Interviewer: What chemical problem does this site on a bacterial methionine–tRNA ligase pose for an antibody?

Designer: Its loops and strands mix acidic, basic and hydrophobic side chains. A binder has to cover the greasy parts without stripping water from charges it cannot pair. The structures and outcomes here are all computed, from an assessment of the predicted interface, rather than measured.

Interviewer: The target sequence is: MKEEISINDFAKIDIRIGTILAAEHVPETDKLIKCTVDLGEEEPRTIVSGIAHLRDPEDLVGKQVPYIANLAPRTIKGIESNGMLLAVGDSDAFALLHPDNDVPSGTAGK

The starting antibody Fv is: VH: QVQLVQSGAEVKKPGASVKVSCKGSGYTFTDYFMHWVRQAPGQRLEWIGEIDPEKGEAKYNQKFKGRVTLTVDISASTAYMELSSLRSEDTAVYYCAREAKSLALDIWGQGTLVTVSS VL: DVVMTQSPLSLPVTPGEPASISCRSSQSLWSMQIGRSLNWYLQKPGQSPQLLIYGVSSRASGVPDRFSGSGSGTDFTLKISRVEAEDVGVYYCMQDLDDPYTFGQGTKVEIK

Backbone model:
Amino acid sequence: MKEEISINDFAKIDIRIGTILAAEHVPETDKLIKCTVDLGEEEPRTIVSGIAHLRDPEDLVGKQVPYIANLAPRTIKGIESNGMLLAVGDSDAFALLHPDNDVPSGTAGK
Amino acid sequence: QVQLVQSGAEVKKPGASVKVSCKGSGYTFTDYFMHWVRQAPGQRLEWIGEIDPEKGEAKYNQKFKGRVTLTVDISASTAYMELSSLRSEDTAVYYCAREAKSLALDIWGQGTLVTVSS
Amino acid sequence: DVVMTQSPLSLPVTPGEPASISCRSSQSLWSMQIGRSLNWYLQKPGQSPQLLIYGVSSRASGVPDRFSGSGSGTDFTLKISRVEAEDVGVYYCMQDLDDPYTFGQGTKVEIK
């Protein structure tokens, strides 16, 4: 169990529902998927996820999933990634999370 | 057979530069990032940096930034590491290593001993 | 920098017996950005390192099934179910989650 946090610590995390508009393998690796994600902003974002061994890019397109929207940008294999997928499990028991019905892109998690 | 073959051992004086080569064979050179790692006598392995051979773009361990330059010659399927302003603590075996699709370093060169002594 | 700490640093073994090596990181080696980012290498005497385990638990090509990796978060283990004479050398864990990539101190496995 991780250490206890306050409600103020949690409030720093900006969780948003993103719609995956496009997804493709990153060429130099079979580990990473590059997603183009609509988070309800003026422009879609590029977000890289290390789940290629668990999901095919084609199966991600059109899905709604939660993202950590305010994670500091990171350059991964020459690609600037702006955010991070929120999912459950790891290689042994991995699952994507989805809203139980469609919501507008960028809808906040609380 | 995938392999990486490095240039031979070097003896240098402090303040000099060294350039180590690493020739890849048995695979498509531009499809895999190349890394450089060193090991001083009796010490742990230390990551120096990586280069995308297709784009020629490199990323360095900040410890070495300003003293190390990574380059490639695609036509020769060869990567190079140049380390300048050598000090005695740079004495080490220098390895090149290929980044697999898993991102782990799956194929390593035989190592190049660089000795820096006055 | 992510600090990698191995224990034990020296591991004398009898052939046929199991061996276990621990690796601990100063931060979690799992993220959705990169996935599981803990690898194990063996450096046999006089040789360059060779990849044993990637992504915590996946064996590299040609690695015998007596080698297994496990762990999560910050705590990882390499196990050798039955040590053979050819398994002697220095074992290193490595994280490739965060720049700069870093290695543990090494665990020297030798026949006692």

Numbering is sequential along each chain, not by an antibody scheme. How does heavy K101N, in CDR-H3, fare?

Designer: It ranks about level with the start, which remains our reference, the best design so far. Heavy Lys101 hydrogen-bonds with target Pro27 and Thr29. Asparagine gives up those bonds but rests against Glu28 and Thr29 and keeps the main-chain bond to Asp30, so the lysine side chain seems dispensable.

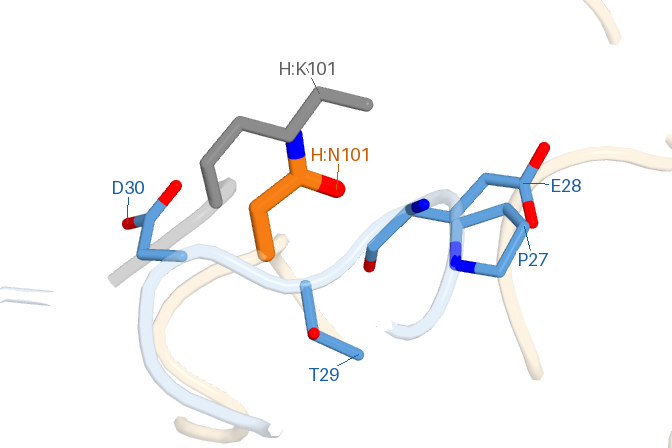
Heavy K101N, with the old side chain gray, the new one orange, and target Pro27, Glu28, Thr29 and Asp30 blue. Each close-up shows one of several predicted models, with close polar atoms joined by dashes; the discussion ignores those that don't recur across predictions.

Interviewer: What about heavy S102L with light G35A, in CDR-L1?

Designer: That pair is expected to hurt badly. Both original residues graze target Lys31, and the glycine also brushes Gly50. The variant cannot be placed reliably on the target. These positions may have room only for small residues, but that is a guess, and neither swap can be singled out.

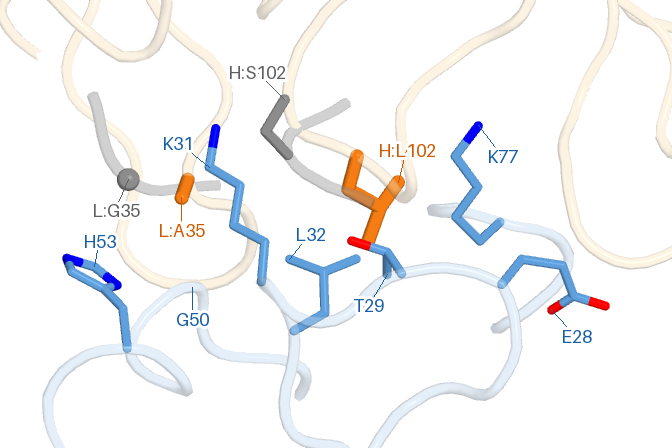
Heavy S102L and light G35A, laid onto the reference pose near target Lys31 and Gly50.

Interviewer: And light M32L, in CDR-L1?

Designer: It ranks lower. The methionine lies against target Met84, Leu85, Ala87 and Phe94, while its backbone bonds to that of Gly50. Branched leucine may fit this hydrophobic patch less well than flexible methionine, although the variant's placement is too uncertain to show it.

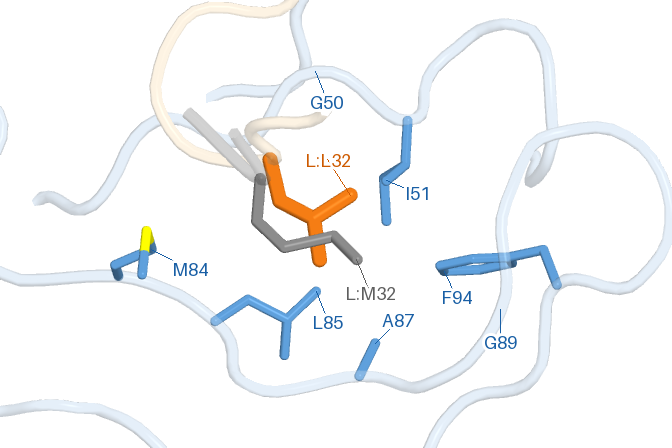
Light M32L among target Gly50, Met84, Leu85, Ala87 and Phe94.

Interviewer: What does heavy Y32R do in CDR-H1?

Designer: It ranks far higher and becomes the reference. Tyrosine has no consistent contact with the target, whereas arginine forms a salt bridge with target Glu28. That glutamate sits near acidic heavy-chain residues, so a positive charge probably offsets repulsion as well as providing a partner. Heavy Leu103 also gains contact with target Leu32, while heavy Lys101 loses its bonds to Pro27 and Thr29.

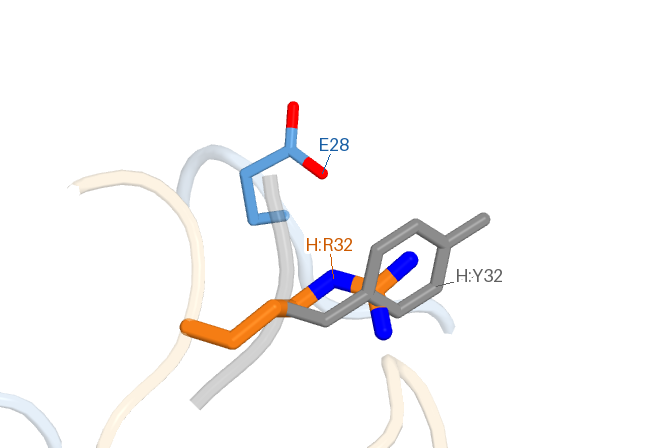
Heavy Y32R beside target Glu28.

Interviewer: With arginine carried forward, how do heavy D31S and heavy L103D do?

Designer: Together they rank far lower. Serine removes a negative charge beside target Glu28 but hardly reaches it. In CDR-H3, Leu103 nestles against target Thr29, Lys31, Leu32 and Lys77, and aspartate trades that for a salt bridge to Lys77. Lost packing is a plausible cost, though this design cannot separate the swaps.

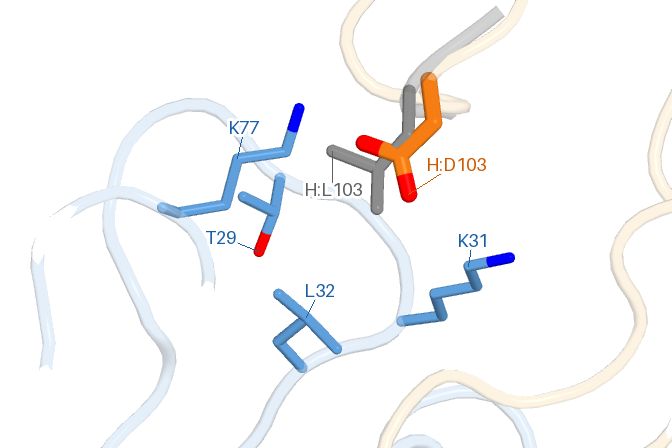
Heavy L103D with target Thr29, Lys31, Leu32 and Lys77.

Interviewer: Suppose heavy L103G comes with light R36N, in CDR-L1.

Designer: This falls far below the reference. Glycine has no side chain to fill the leucine's space and makes no lasting target contact. Light Asn36 keeps the arginine's backbone hydrogen bond with target Lys31 but lacks its bond to Ser91. Either loss could contribute.

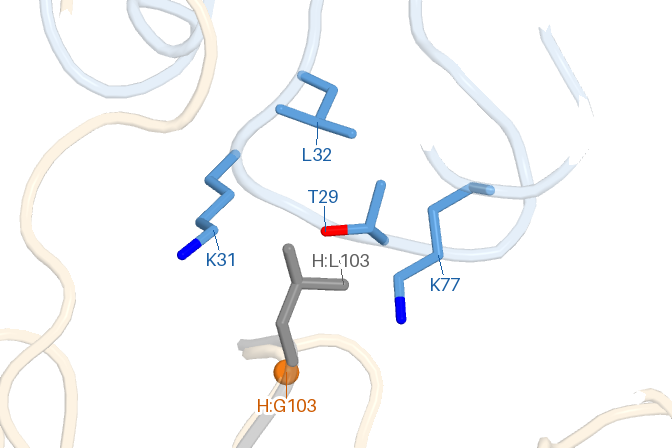
Heavy L103G near target Thr29, Lys31, Leu32 and Lys77.

Interviewer: And heavy L103E by itself?

Designer: It is expected to hurt. Glutamate only skims target Thr29, Leu32, Ile76 and Lys77, forming no salt bridge. Light Asp98 gains one with target Arg74, but that apparently does not repay the loss of the leucine's close fit.

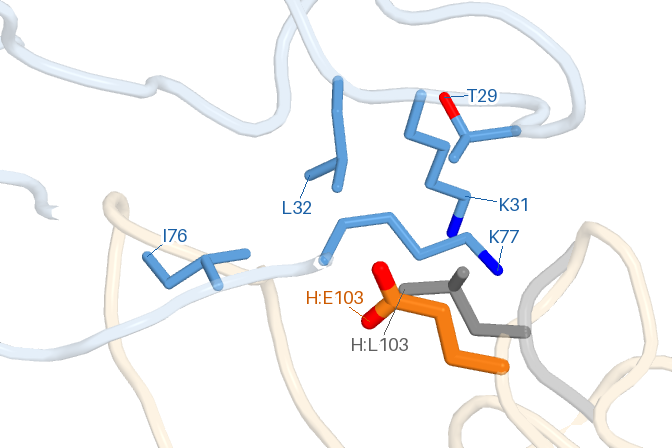
Heavy L103E with target Thr29, Lys31, Leu32, Ile76 and Lys77.

Interviewer: How about light Q33L and light R36Q, both in CDR-L1?

Designer: The design ranks lower. Leucine preserves light Gln33's main-chain bond to target Gly50 and its contact with Ile76 and Met84, but a hydrocarbon side chain cannot keep the hydrogen bond to Arg74. Light Gln36 also loses the bond to target Ser91. The missing polar contacts may jointly explain the drop.

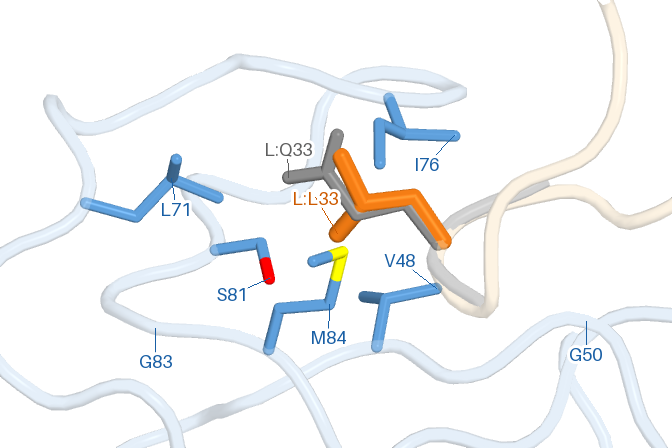
Light Q33L near target Gly50, Ile76 and Met84.

Interviewer: What happens with heavy R32E and light S37D?

Designer: They are expected to hurt a great deal. Reversing the charge at heavy 32 replaces the salt bridge to target Glu28 with one to Lys77, and light Asp37, in CDR-L1, loses the serine's faint contact with target Lys31. Salt bridges may not be interchangeable here, since Glu28 is left without its partner, though both swaps could matter.

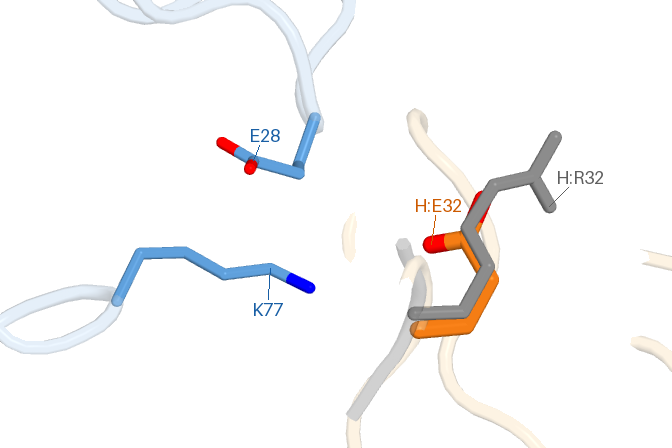
Heavy R32E with target Glu28 and Lys77.

Interviewer: What about light R36N alone?

Designer: The ranking is essentially unchanged, and the reference stays. This time asparagine keeps the arginine's hydrogen bonds to both target Lys31 and Ser91. That suggests the large drop when it accompanies heavy L103G comes mainly from the glycine.

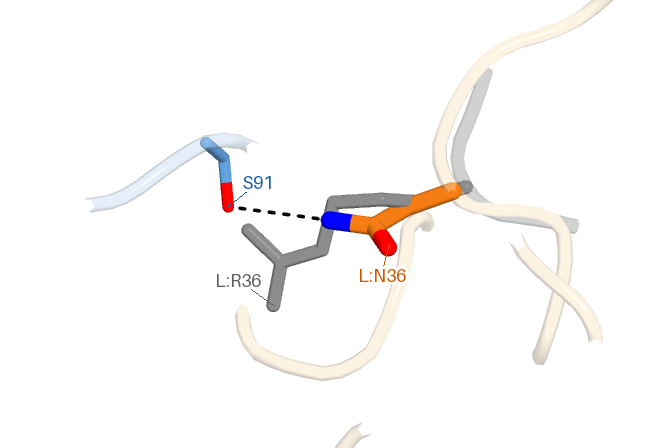
Light R36N beside target Ser91.

Interviewer: And heavy L103D alone?

Designer: It ranks lower. Aspartate forms salt bridges with target Lys31 and Lys77, but gives up the leucine's packing against Thr29 and Leu32. Burying a carboxylate means removing its water, a cost that ion pairs do not always recover. With the glutamate and glycine designs, this points to a preference for hydrophobic bulk.

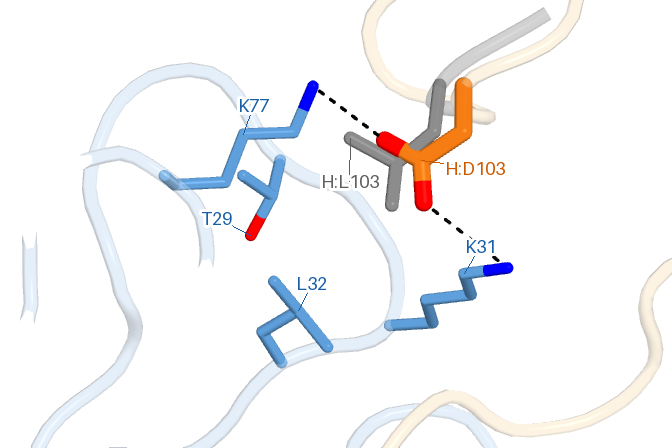
Heavy L103D among target Thr29, Lys31, Leu32 and Lys77.

Interviewer: How do light W30L and light I34Q, in CDR-L1, fare?

Designer: They are expected to help, and this design becomes the reference. Light Trp30 leans on target Asp90, while leucine just grazes Lys2. Light Ile34 touches target Arg74 and Ile76 and has a backbone bond with Lys31, while glutamine merely brushes Gly50.

Those losses do not explain a gain, but the antibody also shifts. Heavy Leu103 leaves the target lysines and joins light Arg36 against Ile76, and heavy Phe33 reaches target Gly78. The new seating may be the benefit, and the credit belongs to the pair.

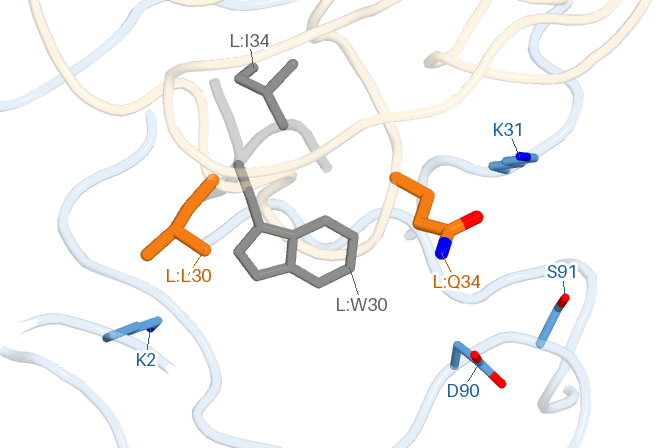
Light I34Q and W30L, with the old binder laid onto the new pose near target Lys2, Lys31, Asp90 and Ser91.

Interviewer: From that reference, what do heavy D31K and light M32T do?

Designer: They make little difference and are not kept. Heavy Lys31 turns a like-charge encounter with target Glu28 into a salt bridge, but heavy Arg32 loses its own, so one partner seems simply to replace another. Light Met32 scarcely meets target Gly50 in this orientation, and threonine does likewise. Being away from its earlier hydrophobic patch may make that position more tolerant.

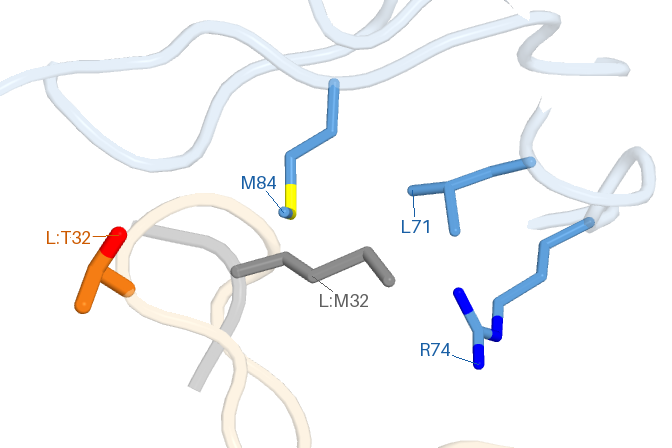
Light M32T with target Leu71, Arg74 and Met84.

Interviewer: And heavy D31K with light Q34L?

Designer: That combination ranks lower. Lysine again takes over target Glu28 from heavy Arg32. Unlike the glutamine, light Leu34 settles against target Ile76 and makes a backbone bond with target Lys31. The antibody moves, taking heavy Leu103 off Ile76 and heavy Phe33 off Gly78, which may undo the favorable seating.

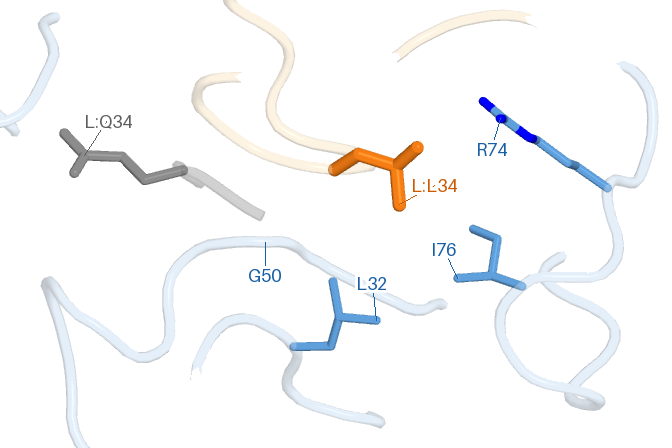
Light Q34L, with the old binder laid onto the new pose near target Leu32, Gly50, Arg74 and Ile76.

Interviewer: What does light Q34L do on its own?

Designer: It is expected to hurt, even without the lysine swap. Leucine makes the same contacts, and the antibody shifts again. Heavy Leu103 and light Arg36 lose target Ile76, heavy Phe33 loses Gly78, and heavy Lys59 approaches the like-charged target Arg74. I infer that a hydrophobic residue at light 34 competes for Ile76 and draws the antibody into a less favorable position.

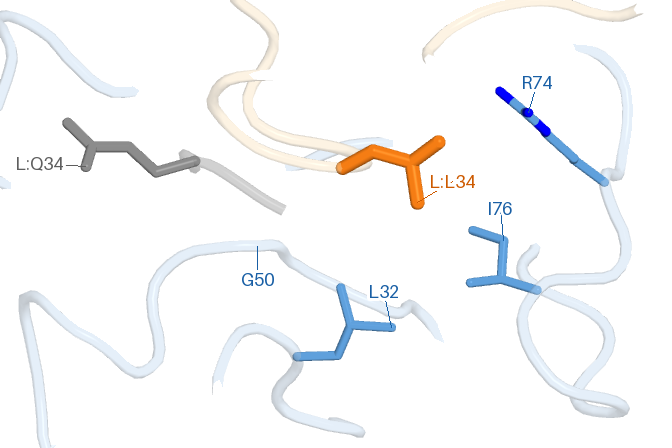
Light Q34L alone, with the old binder laid onto the new pose beside target Leu32, Gly50, Arg74 and Ile76.

Interviewer: Which design ranks highest overall?

Designer: The one carrying heavy Y32R, light W30L and light I34Q. It ranks far above the start, and its interface is predicted with moderate confidence.

Its sequence is: VH: QVQLVQSGAEVKKPGASVKVSCKGSGYTFTDRFMHWVRQAPGQRLEWIGEIDPEKGEAKYNQKFKGRVTLTVDISASTAYMELSSLRSEDTAVYYCAREAKSLALDIWGQGTLVTVSS VL: DVVMTQSPLSLPVTPGEPASISCRSSQSLLSMQQGRSLNWYLQKPGQSPQLLIYGVSSRASGVPDRFSGSGSGTDFTLKISRVEAEDVGVYYCMQDLDDPYTFGQGTKVEIK

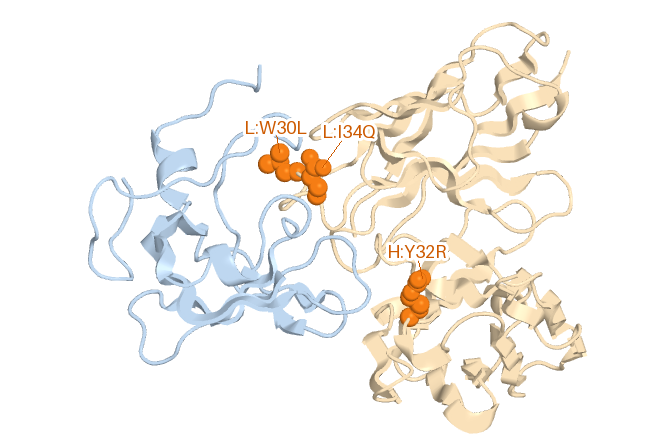
The whole final complex, with the target pale blue, the binder pale orange and the side chains that differ from the start as orange spheres.

Interviewer: So what does this target want from a binder?

Designer: The predictions favor a positive partner for target Glu28, supplied by arginine at heavy 32, and a hydrophobic leucine at heavy 103 against target Leu32 and Ile76. They prefer glutamine to leucine at light 34, with leucine at light 30.

Around these, the target's basic residues each receive both a countercharge and a nonpolar neighbor: heavy Glu99 and Phe33 for Lys77, and light Asp98 and Leu97 for Arg74. Heavy Lys59 and Lys101 bond to the target backbone at Thr75 and Asp30, and light Arg36 covers Ile76. These are modelled contacts, mostly untested by swaps.

The predictions argue against an acid or glycine at heavy 103. Less certainly, because the swaps come in pairs, they disfavor an acid at heavy 32 and enlarging heavy 102 and light 35 together. An added salt bridge or hydrophobic contact is not expected to help if it displaces packing that serves the interface better.